# Nanobody mutations against a Cohaesibacter response regulatory domain

The starting design is a nanobody modelled against a response regulatory domain-containing protein from Cohaesibacter.

Target sequence: MTTIEPNFLIVESWYVVALELQYHVERFFGGRCRIVSSNDLDAVLLGEGAFACIICDTGPVQDLPDDFLRAIQVSKIPLVFTTSCDTFLMGVPGFETVPVLGKPYQVHDLVKAITMVMRASSVPPDSSAQQ

Starting nanobody, numbered sequentially rather than by an antibody scheme: EVQLQESGGGLVQAGGSLRLSCAASGRTSSIKVMGWFRQAPGKEREFVAEIFRIESLTYYADSVKGRFTISRDNAKNTVYLQMNSLKPEDTAVYYCAAGLSVTTDFDYWGQGTQVTVSS

In silico complex, binder last:
């Protein structure tokens, strides 16, 4: 009947980049995206949004707010980082298992990263149910 | 309600090629991704390849990259796995799978087709 469509949080201060990301995410995964600038981040957002996945730009020169990062860690919401900063390409401190996509990333790599983190959080269907 | 039927399995010498087919029937318009898995005796089922409906994006297990190619014929609702340069390690039952979402495990599975690669 109807499928459950995911909600995505996009943290990205460059609006044209955020819109392009929204286009690809909604096209491949369905659902809706909420775009938030890093200047407007608030940890309460994670509690209210019921997000299935977060795609978060690390920023070029400033760390994300500590309260937001802690809220992400506690929430266990699937997470992908994007970055234009070489420092973060090797991993974001405290988030070493989270994929990081260096800008400019290709759509193929974006889709793979999101698919991987979201599949890791789901309960696999029983293969015998096909009978 | 999707049914998947594999074909094309068989016995082949190492270095040879086979092409597997998977015909989908039923409510196929809701399928977002199709793929192939394989299971050798005594081992867990492992991912081989998948193809997305949108832009036909393809992904492969490292063990088969460069040797296997997944492709799709939308007019026939059929997905193919071209297997080249086959090795004895490729011996397994190959299962076709279809997913209604790209973010969860696959929802529908075929019955499998045996591929045996002799040395």
């Amino acid at each position: 009947m109807t499928t459950i469509e995911p909600n995505f949080l996009i943290v990205e201060s460059w609006y044209v980049v955020a819109l392009e990301l929204q286009y690809h995410v909604e096209r491949f995964f369905g659902g809706r995206c909420r775009i938030v600038s890093s200047n407007d981040l608030d940890a309460v957002l994670l509690g209210e949004g019921a997000f299935a996945c977060i795609i978060c730009d690390t920023g070029p020169v400033q760390d994300l707010p500590d309260d937001f990062l802690r809220a992400i860690q506690v929430s266990k919401i699937p997470l992908v980082f994007t970055t234009s900063c070489d420092t973060f390409l090797m991993g974001v401190p405290g988030f070493e298992t989270v994929p990081v996509l260096g800008k400019p990333y290709q759509v193929h790599d974006l889709v793979k990263a999101i698919t991987m983190v979201m599949r890791a959080s789901s309960v696999p269907p029983d293969s015998s149910a096909q009978q | 309600e999707v049914q998947l039927q594999e074909s094309g399995g068989g016995l082949v010498q190492a270095g040879g090629s086979l092409r597997l087919s998977c015909a989908a029937s039923g409510r196929t318009s809701s399928i977002k991704v199709m793929g192939w898995f394989r299971q050798a005796p005594g081992k867990e089922r492992e991912f081989v390849a998948e193809i997305f409906r949108i832009e036909s994006l393809t992904y492969y297990a490292d063990s088969v990259k460069g040797r296997f190619t997944i492709s799709r014929d939308n007019a026939k609702n059929t997905v193919y796995l071209q297997m080249n340069s086959l090795k004895p390690e490729d011996t397994a039952v190959y299962y076709c799978a279809a997913g209604l979402s790209v973010t969860t495990d696959f929802d529908y599975w075929g019955q499998g087709t045996q591929v045996t690669v002799s040395s």

Two binder loops meet the target's helices. In CDR2, Phe52, Ile54, Glu55 and Leu57 cover target Arg27, Phe28 and Val111, while Thr58 and Tyr59 reach target His108. Binder Glu50 and Glu55 form salt bridges with target Arg119 and Arg27, respectively. In CDR3, Val102 and Thr103 rest on target Phe29.

However plausible, the structures and binding effects described here are computed predictions, not measurements. Each mutant is built on, and compared with, the best design so far, called the incumbent.

## 1. Position 104

Thr104 to Tyr enlarges a CDR3 residue that grazes target Arg119 and Ser122. With tyrosine present, the binder's hold is predicted to loosen. The ring only brushes Arg119, the binder shifts, and its Val102 loses a backbone hydrogen bond to that arginine. The added bulk may unseat the loop.

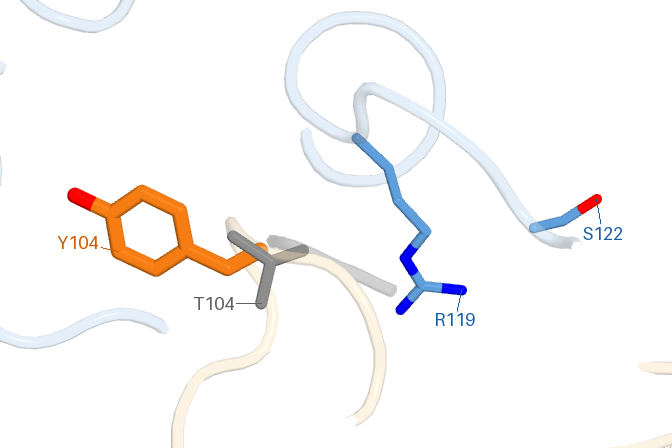
Thr104 to Tyr near target Arg119 and Ser122, with the old side chain gray, the new one orange and target residues blue. Dashes in these pictures mark polar contacts in a single prediction; the text follows the consensus of the predictions, so the two can differ.

## 2. Position 102

Val102 to Pro alters a CDR3 residue that lies against target Phe29 and hydrogen-bonds through its backbone to target Arg119. The mutant is expected to bind about as before. Proline keeps both interactions, so either compact, nonpolar side chain seems to fit. Valine stays in the incumbent.

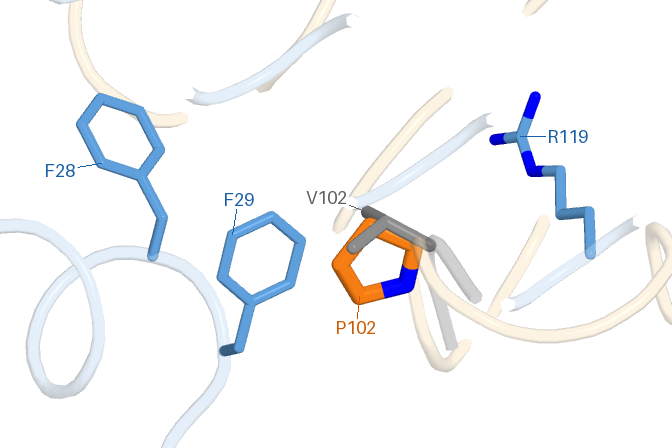
Val102 to Pro beside target Phe28, Phe29 and Arg119.

## 3. Position 55

Glu55 to Asp shortens the CDR2 acid that pairs with target Arg27 and lies against it and Phe28. This mutant probably binds more strongly in the model and becomes the incumbent. Aspartate retains the salt bridge and the Phe28 contact. With one fewer rotatable bond, it may sacrifice less freedom on binding.

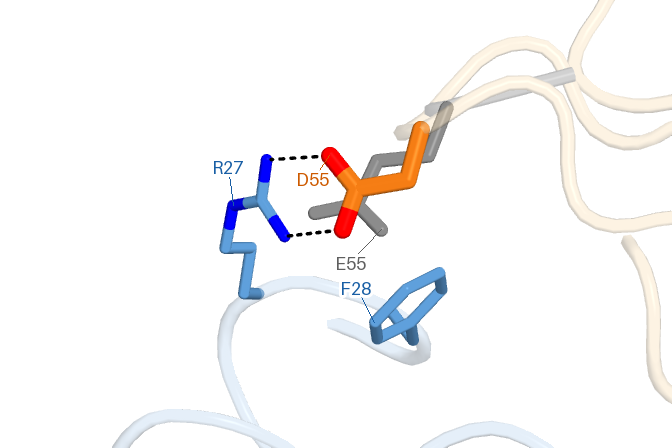
Glu55 to Asp beside target Arg27 and Phe28.

## 4. Position 59

Tyr59 to Leu replaces a CDR2 ring that rests on target His108 and Lys112 and hydrogen-bonds to the His108 backbone. The resulting sequence is predicted to bind far more loosely. Leucine touches both residues but has no hydroxyl for the hydrogen bond, suggesting that nonpolar packing alone is insufficient here.

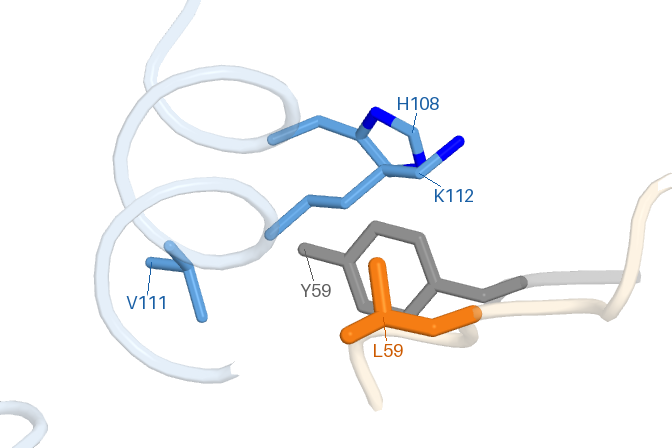
Tyr59 to Leu beside target His108, Val111 and Lys112.

## 5. Positions 103, 105 and 106

Thr103 to Gln, Asp105 to Thr and Phe106 to Glu come together in CDR3. Thr103 contacts target Phe29 and Met118, Asp105 has no lasting partner, and Phe106 skims target Arg119. Set against the incumbent, the mutant is a much weaker binder by prediction, with no reliable placement. Glutamine may suit the nonpolar patch poorly, but the three effects cannot be separated.

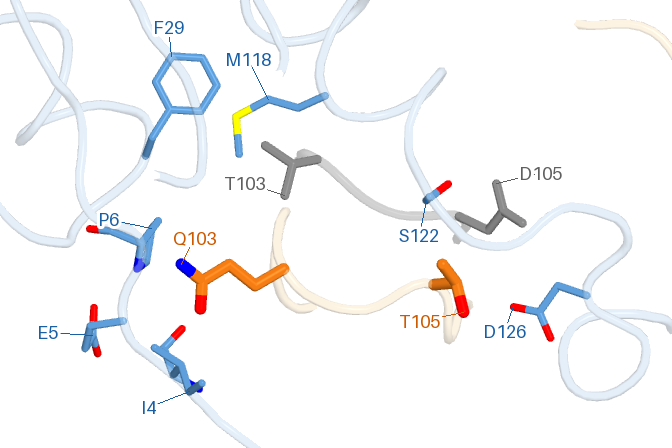
Thr103 to Gln and Asp105 to Thr, overlaid on the earlier pose, with target Phe29, Met118, Ser122 and Asp126.

## 6. Position 105

Asp105 to Gln changes a CDR3 residue that makes no consistent target contact. The mutant's computed binding outperforms the incumbent's, and it is carried forward. Glutamine hydrogen-bonds to the backbone of target Arg119 and leans on target Pro124. Its longer, neutral side chain can donate a hydrogen bond, which plausibly explains the gain.

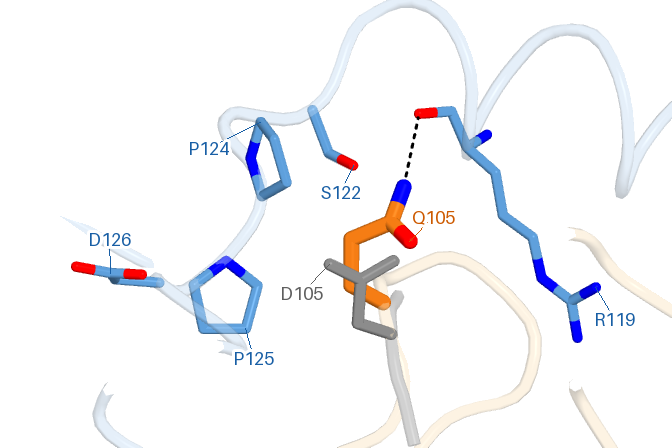
Asp105 to Gln near target Arg119, Ser122 and Pro124.

## 7. Positions 102, 103 and 105

Val102 to Pro, Thr103 to Ala and Gln105 to Thr alter the binder's two contacts with target Phe29 and its new bond to the Arg119 backbone. With these present, the modelled hold loosens. Pro102 and Ala103 preserve their predecessors' contacts, but Thr105 finds no stable partner and the binder moves. Losing glutamine's reach is a likely cause, though it is not isolated.

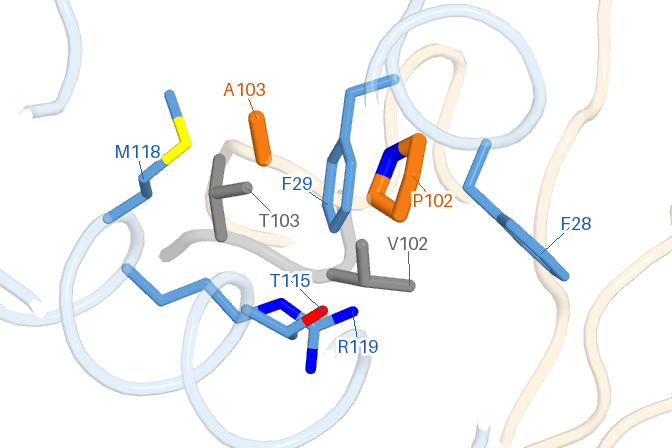
Val102 to Pro and Thr103 to Ala near target Phe29, Met118 and Arg119.

## 8. Position 57

Leu57 to His changes the CDR2 side chain nestled against target Phe28 and Val111. The binder is now expected to engage the target far less readily, and its placement becomes uncertain. A flat, polar imidazole is probably a poor substitute for leucine against these hydrophobic residues.

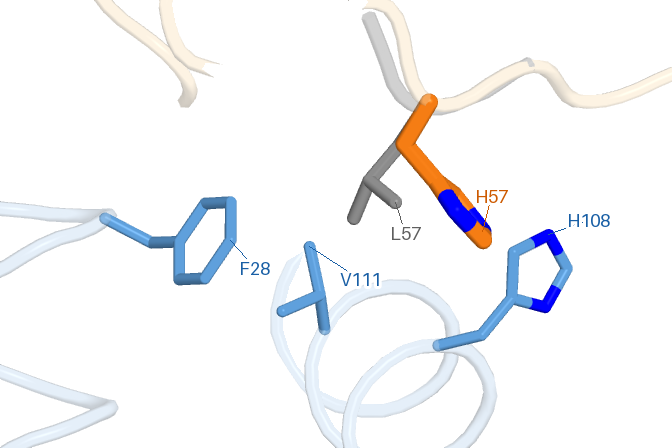
Leu57 to His, overlaid on the earlier pose, with target Phe28, His108 and Val111.

## 9. Positions 52, 58 and 106

Phe52 to Tyr, Thr58 to Leu and Phe106 to Leu span both loops. Phe52 sits on target Val111, Thr58 makes a backbone hydrogen bond with target His108, and Phe106 lightly touches target Arg119. The mutant probably binds much less strongly, and the model finds no dependable pose. Burying a hydroxyl near Val111 could be costly, but no single mutation can be blamed.

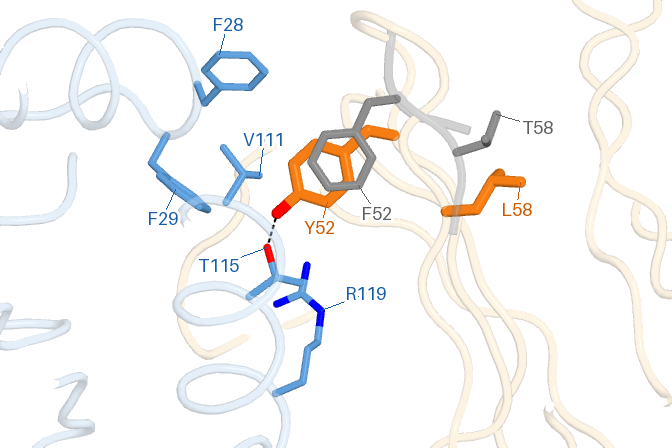
Phe52 to Tyr and Thr58 to Leu with target Phe28, Val111, Thr115 and Arg119.

## 10. Positions 99, 102 and 103

Gly99 to Thr, Val102 to Pro and Thr103 to Ala all fall in CDR3. Gly99 has no steady partner, while the other two cover target Phe29, with Thr103 also reaching Met118. This sequence is predicted to bind more tightly and becomes the incumbent.

Thr99 makes no lasting contact, Pro102 keeps valine's interactions, and Ala103 retains only Met118. Binder Thr104 gains a backbone hydrogen bond to target Arg119. Threonine and proline restrict the backbone and may help preshape the loop. Mutant 7 shares two of these mutations but differs at both 99 and 105, so individual credit remains unclear.

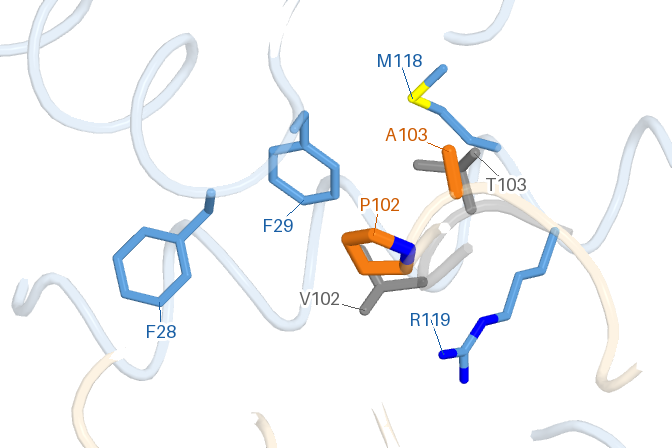
Val102 to Pro and Thr103 to Ala beside target Phe28, Phe29, Met118 and Arg119.

## 11. Positions 52, 54 and 55

Phe52 to Tyr, Ile54 to Ala and Asp55 to Glu change three CDR2 residues touching target Phe28. Phe52 also meets target Val111, and the other two meet Arg27. Against the incumbent, the mutant is a far weaker predicted binder, without a trustworthy pose. Reversing the favorable aspartate mutation may contribute, alongside an added hydroxyl and reduced nonpolar surface.

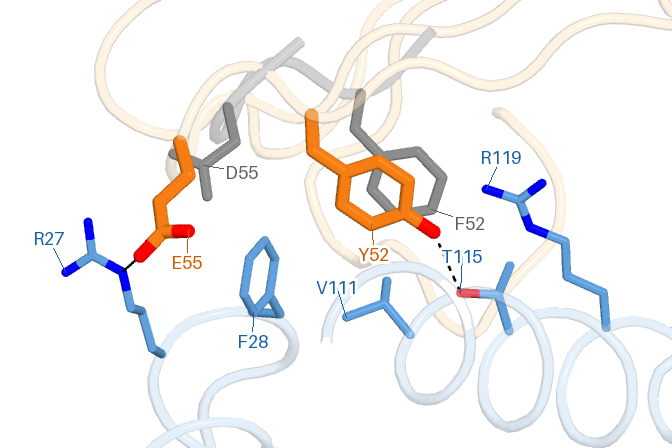
Phe52 to Tyr and Asp55 to Glu with target Arg27, Phe28 and Val111.

## 12. Position 59

Tyr59 to Ser removes the ring that spans target His108 and Lys112 and bonds to the His108 backbone. Computed binding falls well short of the incumbent's. Serine scarcely reaches Lys112, and the binder shifts: its Leu57 leaves target Phe28, and its Thr58 switches its hydrogen bond from His108 to Lys112. A hydroxyl apparently needs tyrosine's length to serve here.

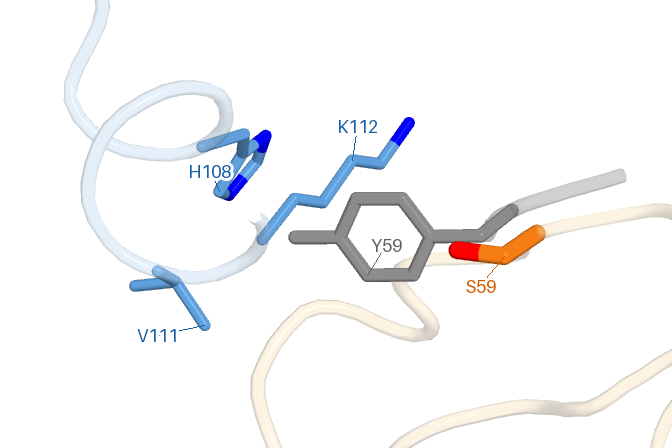
Tyr59 to Ser near target His108, Val111 and Lys112.

## 13. Positions 58, 102 and 106

Thr58 to Trp, Pro102 to Ala and Phe106 to Leu affect residues contacting the target at His108, at Phe29 and Arg119, and at Arg119, respectively. With all three present, the predicted hold loosens sharply and no convincing pose emerges. Tryptophan may crowd CDR2 while the smaller residues weaken CDR3 packing, but the cause is unresolved.

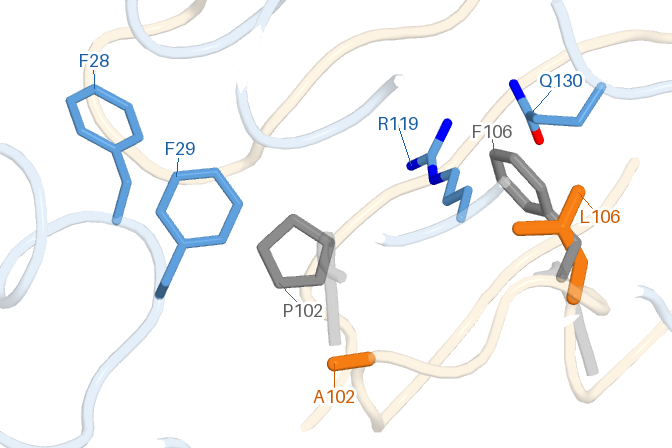
Pro102 to Ala and Phe106 to Leu, overlaid on the earlier pose, with target Phe28, Phe29 and Arg119.

## 14. Position 55

Asp55 to Asn neutralizes the binder residue that pairs with target Arg27 and touches Phe28. The binder is now expected to bind much less readily. Asparagine keeps only a hydrogen bond to Arg27. Because the two side chains are nearly the same size, the lost charge is the likely cause.

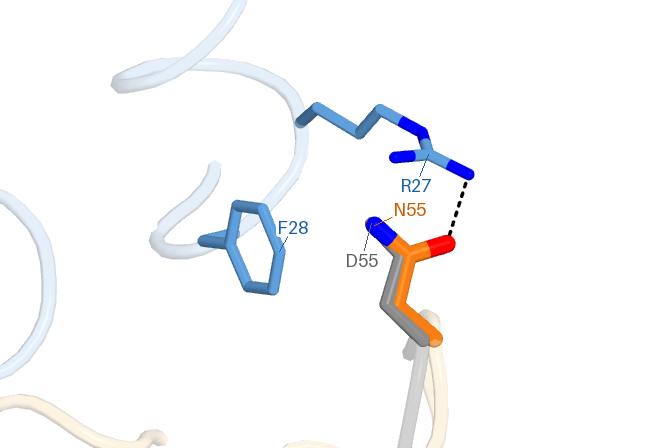
Asp55 to Asn beside target Arg27 and Phe28.

## 15. Position 54

Ile54 to Gly deletes a CDR2 side chain lying across target Arg27 and Phe28. In the model, this mutant probably binds less strongly. Glycine keeps no steady contact, and both the lost packing and a more flexible loop could contribute.

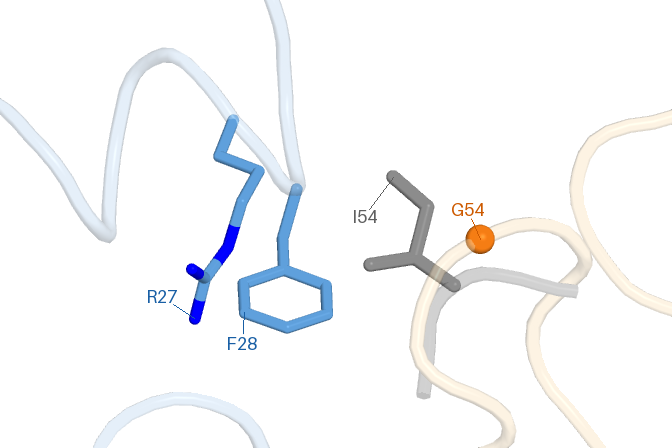
Ile54 to Gly near target Arg27 and Phe28.

## 16. Position 54

Ile54 to Thr puts a smaller, more polar residue against target Arg27 and Phe28. The sequence is predicted to bind about as tightly, and isoleucine stays. Threonine keeps only the Phe28 contact, while binder Tyr59 gains a hydrogen bond to the target Lys112 backbone. A short branched side chain appears sufficient.

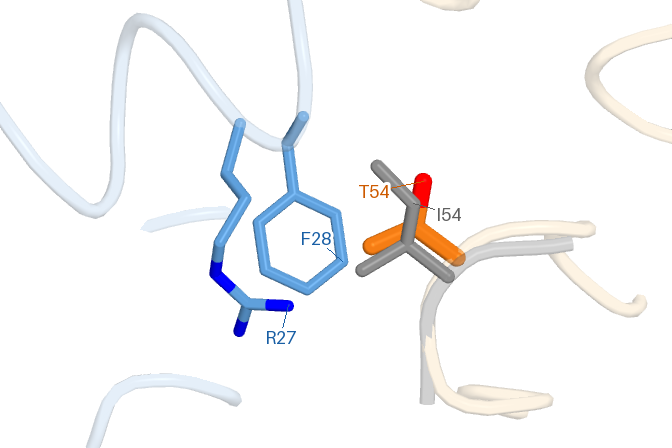
Ile54 to Thr beside target Arg27 and Phe28.

## 17. Position 59

Tyr59 to Ile substitutes a branched hydrocarbon for the ring contacting target His108 and Lys112. Compared with the incumbent, the mutant is a weaker binder in the model. Isoleucine touches only Lys112 and, like leucine and serine, misses the His108 hydrogen bond. The contacts do not explain why its penalty is milder than leucine's, which arose in an earlier design.

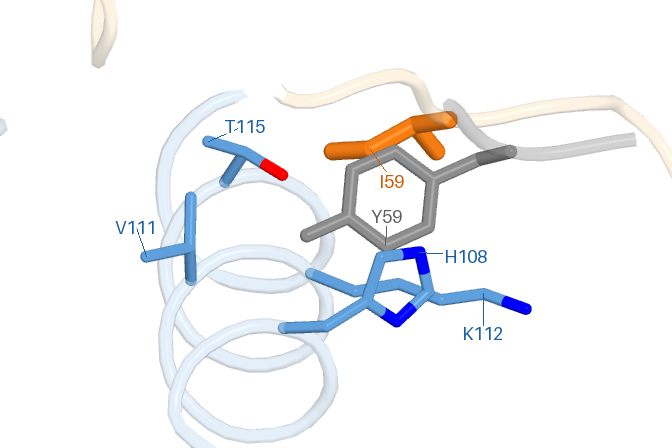
Tyr59 to Ile near target His108, Val111, Lys112 and Thr115.

## 18. Positions 54, 57 and 106

Ile54 to Tyr, Leu57 to Asp and Phe106 to Trp replace three packing residues. Ile54 meets target Arg27 and Phe28, Leu57 meets Phe28, His108 and Val111, and Phe106 meets Arg119. Predicted binding greatly underperforms the incumbent's, with no credible placement. A charge at hydrophobic position 57 is a plausible cause, consistent with the histidine result, although the larger rings may also interfere.

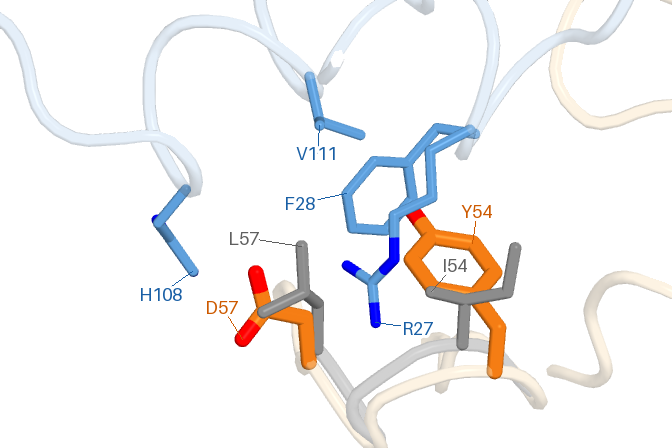
Ile54 to Tyr and Leu57 to Asp, overlaid on the earlier pose, with target Arg27, Phe28, His108 and Val111.

## The final design and what the target favors

The best design is mutant 10, carrying Glu55 to Asp, Gly99 to Thr, Val102 to Pro, Thr103 to Ala and Asp105 to Gln. Its interface is modelled with confidence, and its predicted binding is far stronger than the starting design's.

Final sequence: EVQLQESGGGLVQAGGSLRLSCAASGRTSSIKVMGWFRQAPGKEREFVAEIFRIDSLTYYADSVKGRFTISRDNAKNTVYLQMNSLKPEDTAVYYCAATLSPATQFDYWGQGTQVTVSS

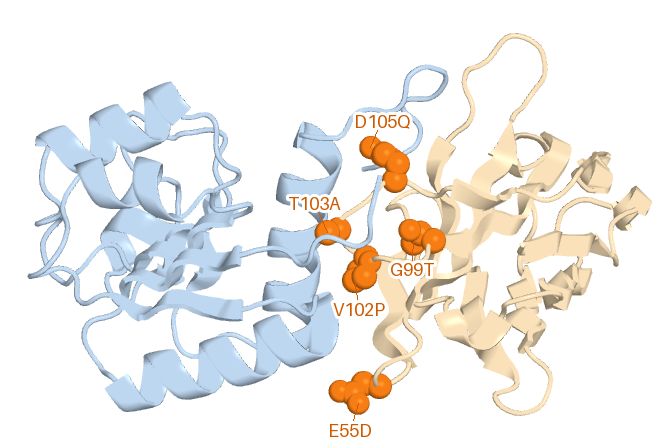
The final complex, with the target pale blue, the binder pale orange and side chains that differ from the start as orange spheres.

In the binder's CDR2, the predictions favor a short acid at 55 facing target Arg27, leucine at 57 against Phe28 and Val111, and tyrosine at 59 reaching the His108 backbone. Position 54 accepts isoleucine or threonine against Phe28. Binder Phe52 and Thr58 also contribute contacts, but are changed only in combinations.

In CDR3, they favor valine or proline at 102 on target Phe29, glutamine at 105, and the combination of Thr99, Pro102 and Ala103. Target Arg119 is a hub, engaging binder Glu50, Phe106, Gln105 and the backbones at 102 and 104. Framework Lys65 sits near the like-charged target Lys112, a possible liability that remains untested.

The predictions argue against neutralizing binder position 55, making 57 polar, replacing Tyr59 with a smaller residue, reducing 54 to glycine, or placing a bulky tyrosine at 104.